# Side-chain replacements in a nanobody against a STAS domain

The target is a STAS domain-containing protein from Actinomycetes. Its binding site spans several β-strands and the adjoining loops, where hydrophobic side chains lie among aspartates and arginines.

Target sequence: MESEPVLLEVRRRGAVVTLLGEVDLNTSDLLRSELALACAFGDGLGDVVIDFTDLTFIGSTGLHVLIETATGLRERRLVLLGGGWAVYVVNLLGLTLQYPNIVVDT

Starting nanobody (VHH) sequence: QVQLQESGGGLVQAGGSLRLSCTTSGFTDYIYIVSWFRQAPGEEREFVGRILLASGSTRYADSVKGRFTISRDNAKNTFYLQMNSLKTEDTAVYYCAAKDYRRGTTYWGQGTQVTVSS

Predicted structure:
């Protein structure tokens, strides 16, 4: 039985993943699992969307999950919504780490 | 066939309120967001706000935060933009839009004119 405190709640519908709380070493596997399901939604084509509106923190392990996801998507876009953290991630990964398929949307 | 139709625009005095409606049909499983945009004459189309269909989470442009509110009706086919404390700078054609995240297509309504007089 898994009864550990949950610092991250992930809500997924189709290819949209909504994050509430913190993505860190202890919660990054939950994010990875839910993103895998989002990537497989439908015919496995099209954008994958992450809503950062209620995200309070994302650390290096979470950033690595986003990188793994973007790499696996190849030409498909990983679209980040929700202002501050979304802009922070795009600036960090898109401009400095060359993951051009990670984009921000409003 | 994805369709969006705005209504509720008109002439209103500064400080007043107006409620726009966006009636939708034909949404695919890949449409996740309904957004409102506006365009004043001679300007580029400007983001106003958006609502996520699954969670109801909203986000607004700084210029309208605290004054505008997006909501969805119980039948889930109509979206509203409640505009309070209107300013002359809010004068524009208002559009609702939805993007299909599989095809990359954005579907636009025809727009509704909002004119705020002083």
């Amino acid at each position: 039985m898994e009864s550990e405190p949950v610092l991250l709640e992930v809500r997924r519908r189709g290819a949209v993943v909504t994050l509430l709380g913190e993505v860190d070493l202890n919660t990054s596997d939950l994010l990875r699992s839910e993103l895998a399901l989002a990537c497989a939604f439908g015919d496995g084509l099209g954008d994958v969307v992450i809503d950062f509106t209620d995200l309070t923190f994302i650390g290096s392990t979470g950033l690595h999950v986003l990188i793994e996801t973007a790499t696996g998507l190849r030409e498909r876009r990983l679209v980040l919504l929700g202002g501050g953290w979304a802009v922070y991630v795009v600036n960090l990964l898109g401009l400095t780490l060359q993951y051009p398929n990670i984009v921000v949307d409003t | 066939q994805v369709q969006l139709q705005e209504s509720g625009g008109g002439l209103v005095q500064a400080g007043g309120s107006l409620r726009l409606s966006c009636t939708t049909s034909g949404f695919t499983d890949y449409i996740y967001i309904v957004s409102w945009f506006r365009q004043a004459p001679g300007e580029e189309r400007e983001f106003v706000g958006r609502i996520l269909l699954a969670s109801g989470s909203t986000r607004y442009a700084d210029s309208v935060k605290g004054r505008f509110t997006i909501s969805r009706d119980n039948a889930k086919n109509t979206f509203y933009l409640q505009m309070n404390s209107l300013k002359t700078e809010d004068t524009a054609v208002y559009y609702c839009a939805a993007k299909d995240y599989r095809r990359g297509t954005t579907y636009w309504g025809q727009g509704t004119q909002v004119t705020v007089s002083s």

Residues are numbered sequentially along each chain, rather than by an antibody convention. In the starting complex, the binder's CDR1 covers target A15, V16, F41, V49 and L81. CDR2 lies against target R13, D51 and T53, while CDR3 meets the loop from D43 to D47.

All complexes are computer models, and every outcome is predicted from them rather than measured. A script derives each candidate from the current lead, the best design so far, which is initially the starting nanobody. Replacements are always in the binder.

## 1. I33A and R102S

I33 in CDR1 rests against target L81, while R102 in CDR3 forms a salt bridge with target D43 and touches L45. With both shortened, the candidate ranks far worse than the current lead. The model finds no reliable placement for it. Lost hydrophobic contact, lost charge pairing or both may be responsible.

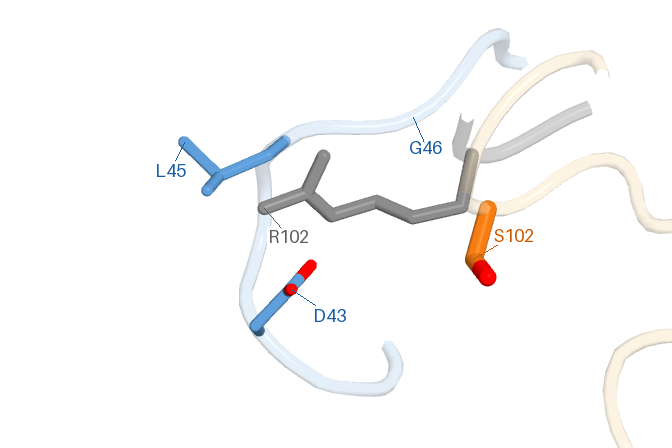
R102S is shown near target D43, L45 and G46, with the old side chain gray, the new one orange and target residues blue. The close-ups each come from a single predicted structure, whose polar contacts are dashed; the text goes by what most predictions agree on, which may be fewer bonds.

## 2. R50L and A54S

In CDR2, R50 pairs with target D51 and hydrogen-bonds to T53, and A54 touches target R13. By the model, this candidate is far less likely to bind, and its contacts are unresolved. Leucine cannot reproduce arginine's polar bonds, although the serine may share the blame.

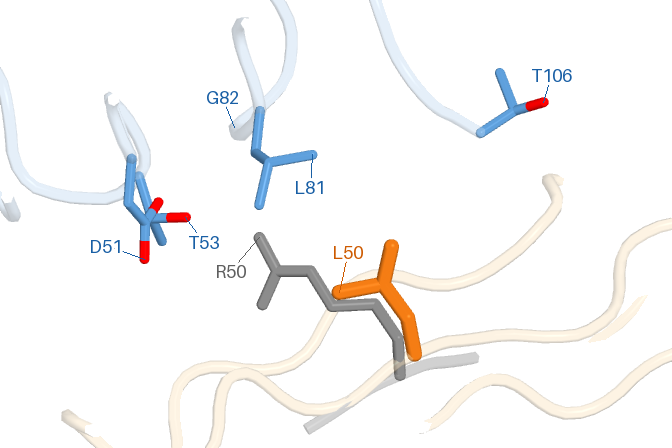
R50L is shown with target D51, T53 and T106.

## 3. R102F

Phenylalanine replaces the CDR3 arginine that meets target D43 and L45. The candidate ranks far worse and has no dependable pose. An aromatic ring could in principle cover L45, so the result suggests that this acidic loop needs arginine's charge or hydrogen bonding more than hydrophobic bulk.

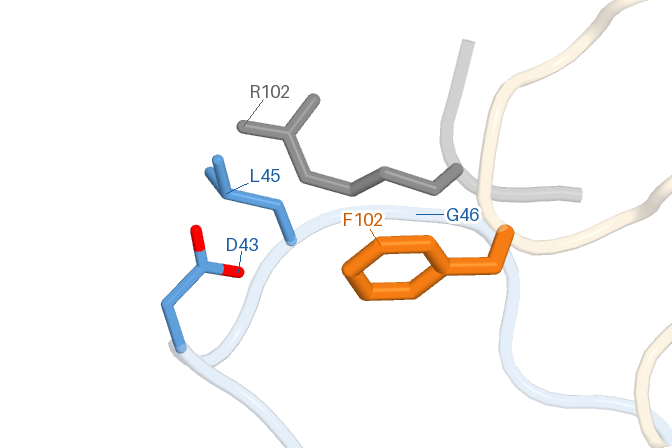
R102F appears beside target D43, L45 and G46.

## 4. Y30K and R59L

Y30 in CDR1 leans on target F41, and R59 in CDR2 lies over target G82 and G83. Predicted binding becomes far less likely when both are replaced. No clear geometry emerges, so the loss of the aromatic contact cannot be separated from the loss of the arginine.

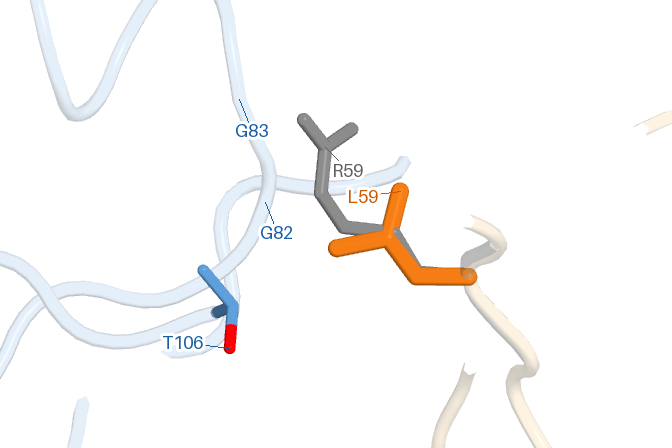
R59L is shown near target G82, G83 and T106, with the variant laid onto the earlier design's pose.

## 5. Y30T and A54E

Threonine replaces the ring that contacts target F41, and glutamate replaces the alanine beside target R13. The candidate ranks about level with the current lead, which is retained.

T30 makes no persistent contact, but E54 forms a salt bridge with R13. Elsewhere, binder K99 pairs with target D105 and binder Y101 bonds to the target's A15 backbone, while CDR1 loses packing against A15 and L81. Gains and losses may cancel.

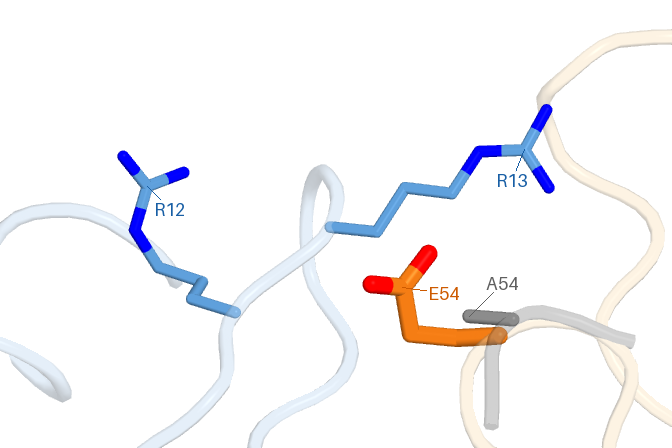
A54E is drawn with target R12 and R13.

## 6. Y32D and R102I

Y32 in CDR1 covers target A15, V16 and V49 and hydrogen-bonds to the A15 backbone, while R102 pairs with target D43. The replacements rank far worse, leaving the pose uncertain. Aspartate is probably costly to bury against valines, and isoleucine cannot form a salt bridge.

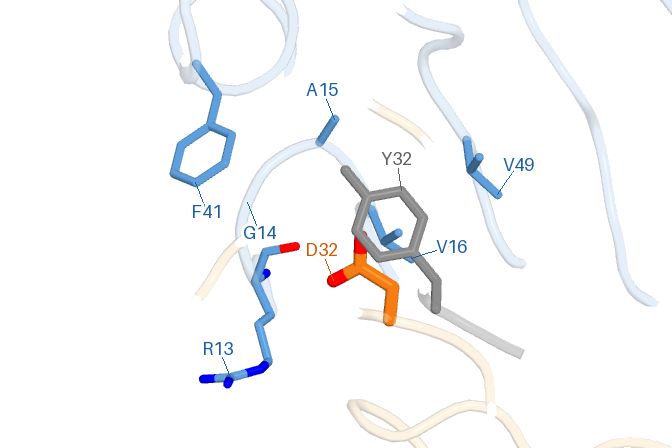
Y32D is shown among target A15, V16 and V49.

## 7. R50K and L52F

Both CDR2 positions contact target D51, R50 through a salt bridge and L52 through packing, and R50 also bonds to target T53. The model judges this candidate less likely to bind and cannot place it reliably. The positive charge is preserved, so lysine's different reach and bonding geometry, or phenylalanine's bulk, may be the cause.

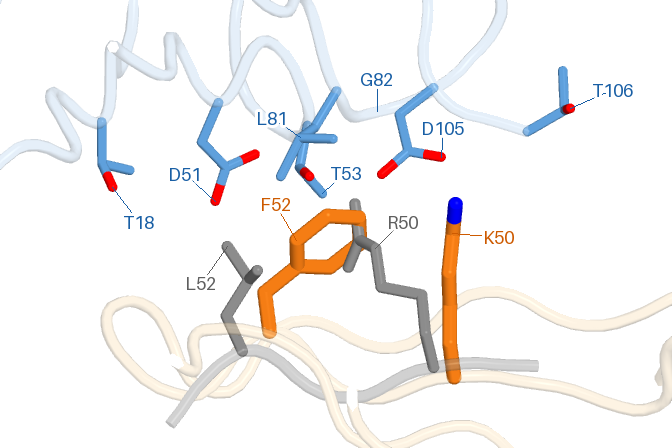
L52F and R50K appear with target T18, D51, T53 and L81.

## 8. D29N and R59D

D29 in CDR1 only grazes target F41, whereas R59 rests on target G82 and G83. This pair ranks far below the current lead. Without a settled pose the cause is unclear, though turning arginine into aspartate may be unfavorable near an already acidic site.

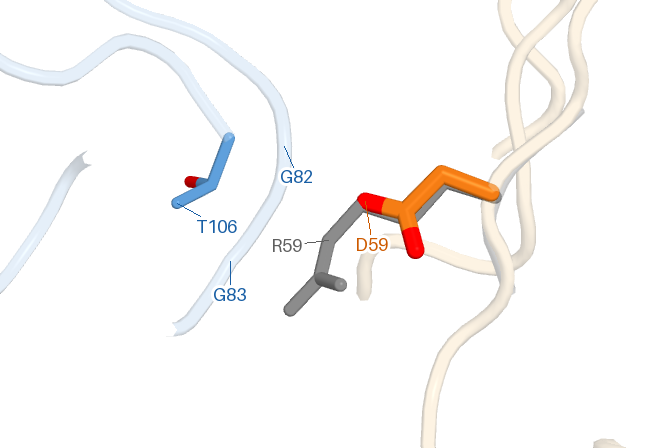
R59D is drawn beside target G82, G83 and T106.

## 9. Y32W and R102S

Tryptophan enlarges the ring over target A15, V16 and V49, and serine removes the binder's charge at target D43. Binding is far less likely by the model, and no contacts can be assigned. Since replacing R102 alone is damaging in candidate 3, this result says little about tryptophan.

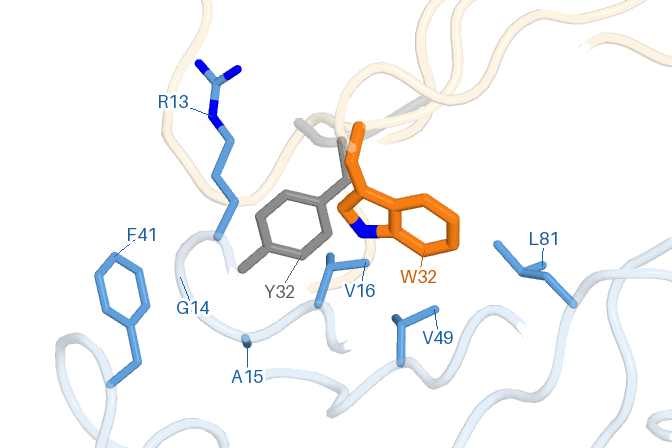
Y32W is shown with target A15, V16, V49 and L81.

## 10. Y101F

Y101 in CDR3 contacts target D47, V49 and V79, and its backbone hydrogen-bonds to that of D47. Removing just its hydroxyl makes the candidate rank worse, with no well-defined pose. Phenylalanine could make the same contacts, so they do not explain the decline. A polar role for the hydroxyl is plausible.

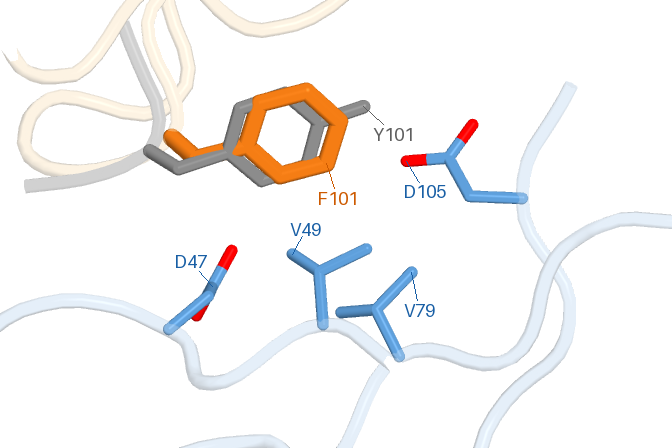
Y101F appears among target D47, V49, V79 and D105.

## 11. I33M and R102D

Methionine replaces the isoleucine on target L81, and aspartate replaces the arginine paired with target D43. The ranking is far worse. The complex is unresolved, but repulsion between binder D102 and target D43 is a reasonable suspect. Methionine's own effect is unknown.

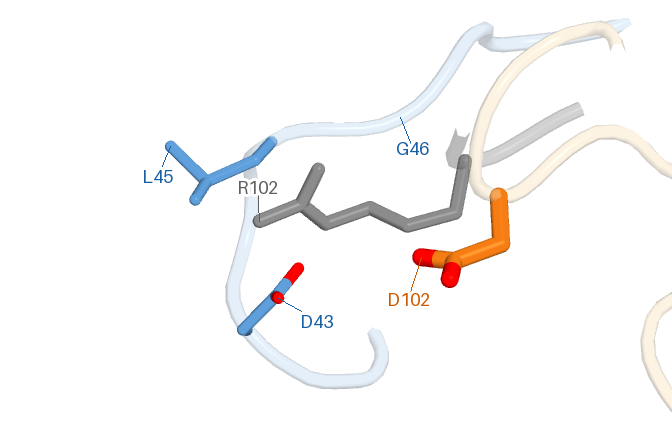
R102D is shown beside target D43, L45 and G46.

## 12. L52R and R102H

L52 touches target D51, and R102 engages target D43 and L45. With these replacements the nanobody is predicted to be far less likely to bind, and its placement is uncertain. Histidine is shorter than arginine and mostly neutral, which may outweigh any attraction between binder R52 and target D51.

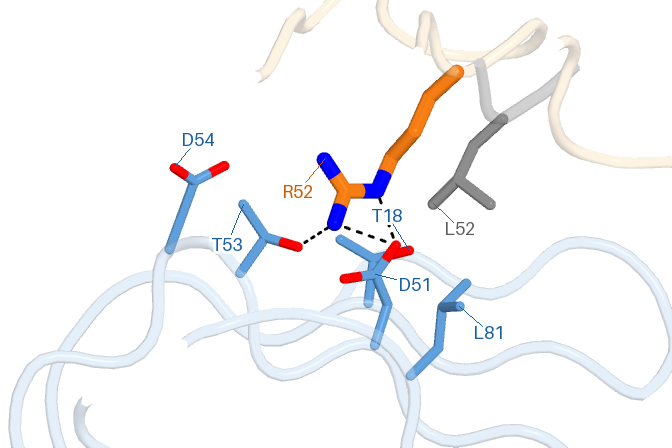
L52R is drawn with target T18, D51, T53 and L81.

## 13. K99E and Y101R

In CDR3, K99 sits near the like charge of target R77, and Y101 lies against target D47, V49 and V79. The candidate ranks far worse and yields no trustworthy pose. Glutamate might relieve repulsion from R77 only to meet it at target D105, while arginine gives up aromatic packing on the valines.

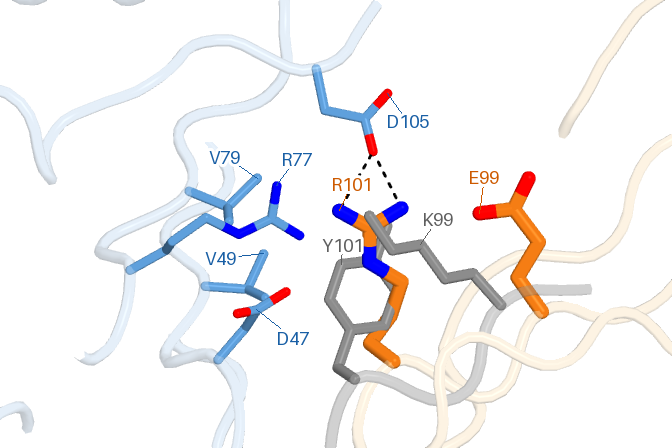
Y101R and K99E appear with target D47, V49, R77, V79 and D105.

## 14. D29F and Y32M

Within CDR1, D29 makes marginal contact with target F41, and Y32 covers target V16 and V49 while bonding to the A15 backbone. The model rates binding as far less likely. New contacts cannot be established, so either the added bulk at position 29 or the missing tyrosine could be responsible.

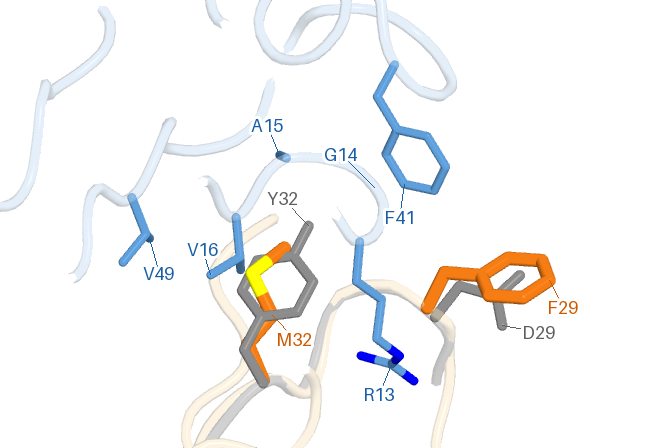
Y32M and D29F are shown near target A15, V16, F41 and V49.

## 15. I33K

Lysine replaces the CDR1 isoleucine that rests on target L81. This candidate ranks better and becomes the current lead.

K33 forms a salt bridge with target D105, the likely source of the gain. The interface also adjusts: binder L52 now covers L81, D29 meets target F41, and S55 hydrogen-bonds to target D51. Binder R50 loses its bonds to target D51 and T53, and framework F47 leaves target T106, so those contacts appear dispensable in this arrangement.

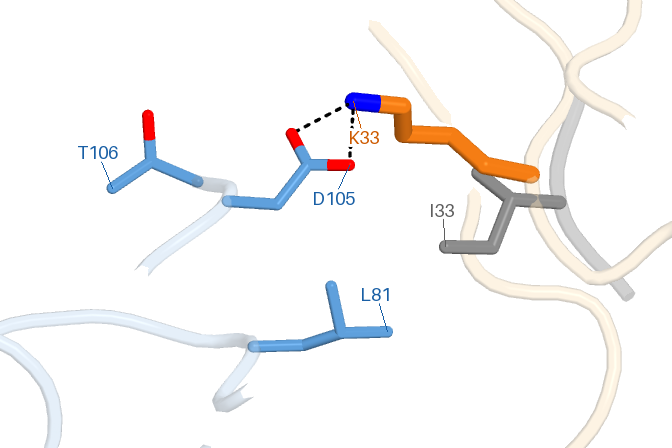
I33K is drawn with target L81, D105 and T106.

## 16. Y32L and G104S

In the current lead, Y32 touches target V16 and V49 and bonds to the A15 backbone, while G104 in CDR3 has no lasting target contact. By the model, the candidate is more likely to bind, and both replacements are carried forward with K33.

L32 loses the hydrogen bond but keeps both valine contacts and reaches target L81. S104 hydrogen-bonds to target D47. Binder D29 shifts from target F41 to R13, and binder Y101 trades packing on target D47 for V79. Either the hydrophobic fit or the new polar bond could account for the improvement.

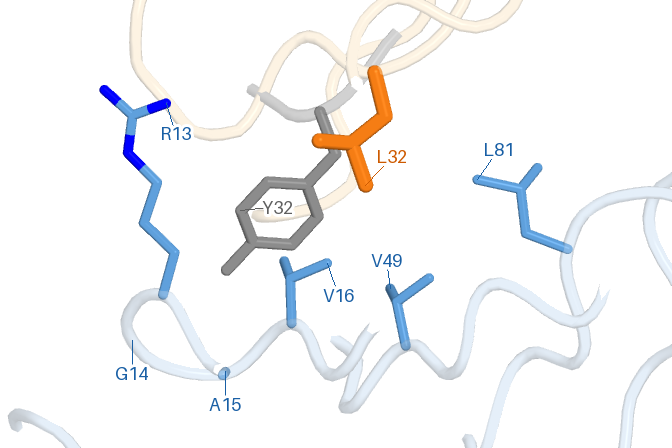
Y32L appears among target A15, V16, V49 and L81.

## 17. R50H and R102K

R50 now hydrogen-bonds to the backbone of target T106, and R102 still pairs with target D43. The candidate ranks far worse than the current lead and is set aside.

H50 only brushes T106, whereas K102 preserves the salt bridge. Binder Y30 gains contact with target A15, and Y101 loses contact with target L81. The missing backbone bond may matter, or lysine may be a poor substitute for arginine. Keeping a charge at D43 is evidently not sufficient.

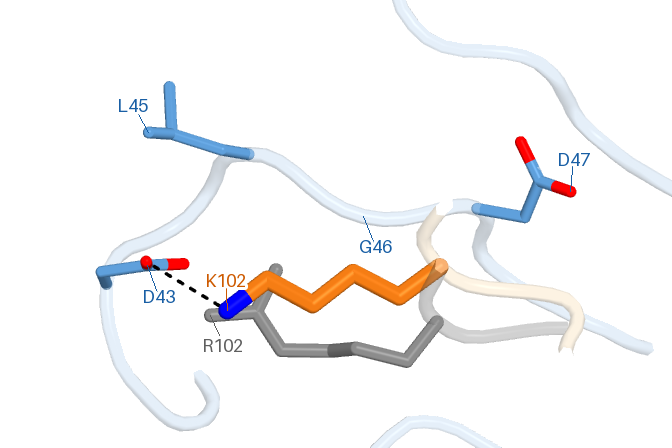
R102K is shown beside target D43, L45 and D47.

## 18. L32Y and A54F

Tyrosine returns in place of L32, which covers target V16, V49 and L81. Phenylalanine replaces A54, which now scarcely reaches target T18 and D51. The pair ranks better and becomes the current lead.

F54 lies against target R13 and V16, while Y32 retains V49 and L81. Binder Y101 bonds to the target's A15 backbone, and S55 regains target D51. Binder D29 loses its salt bridge to R13, and K99 is no longer close to target R77. The larger side chain at position 54 plausibly covers surface that alanine leaves open, although neither replacement is tested alone.

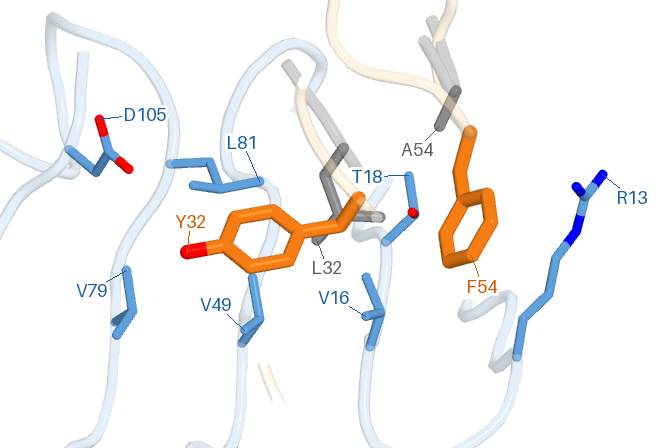
L32Y and A54F are drawn with target R13, V16, V49 and L81.

## The resulting design and what the target favors

Candidate 18 is the best design overall. It carries I33K, A54F and G104S and ranks far better than the starting nanobody, though the model is only moderately sure of its interface.

Final sequence: QVQLQESGGGLVQAGGSLRLSCTTSGFTDYIYKVSWFRQAPGEEREFVGRILLFSGSTRYADSVKGRFTISRDNAKNTFYLQMNSLKTEDTAVYYCAAKDYRRSTTYWGQGTQVTVSS

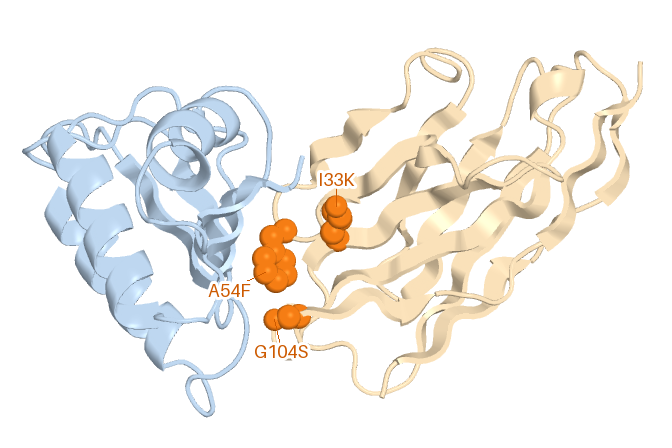
The final complex shows the target in pale blue and the binder in pale orange, with side chains that differ from the start as orange spheres.

The predictions favor positive and hydrogen-bonding side chains facing the target's aspartates. Lysine at binder position 33, paired with target D105, is the only beneficial replacement tested alone, and binder K99 shares that partner. Arginine is favored at position 102, opposite target D43 and L45, since every candidate lacking it ranks far worse. Binder S55 and S104 provide small polar partners for target D51 and D47, while R50 and R59 bond to target T106.

Over the hydrophobic surface, the predictions favor aromatic or aliphatic side chains: binder Y32 on target V49 and L81, L52 on L81, and F54 on R13 and V16. Position 101, which meets target A15, V16 and F41 and the D47 backbone, ranks better with tyrosine than with phenylalanine. Binder Y30, on target F41, appears more negotiable, and the support for F54 and S104 comes only from paired replacements.

The predictions argue most directly against exchanging R102 for a hydrophobic ring or removing the hydroxyl of Y101. Less directly, they discourage replacing R50 or R59, and placing acidic side chains at binder positions 32, 59, 99 or 102.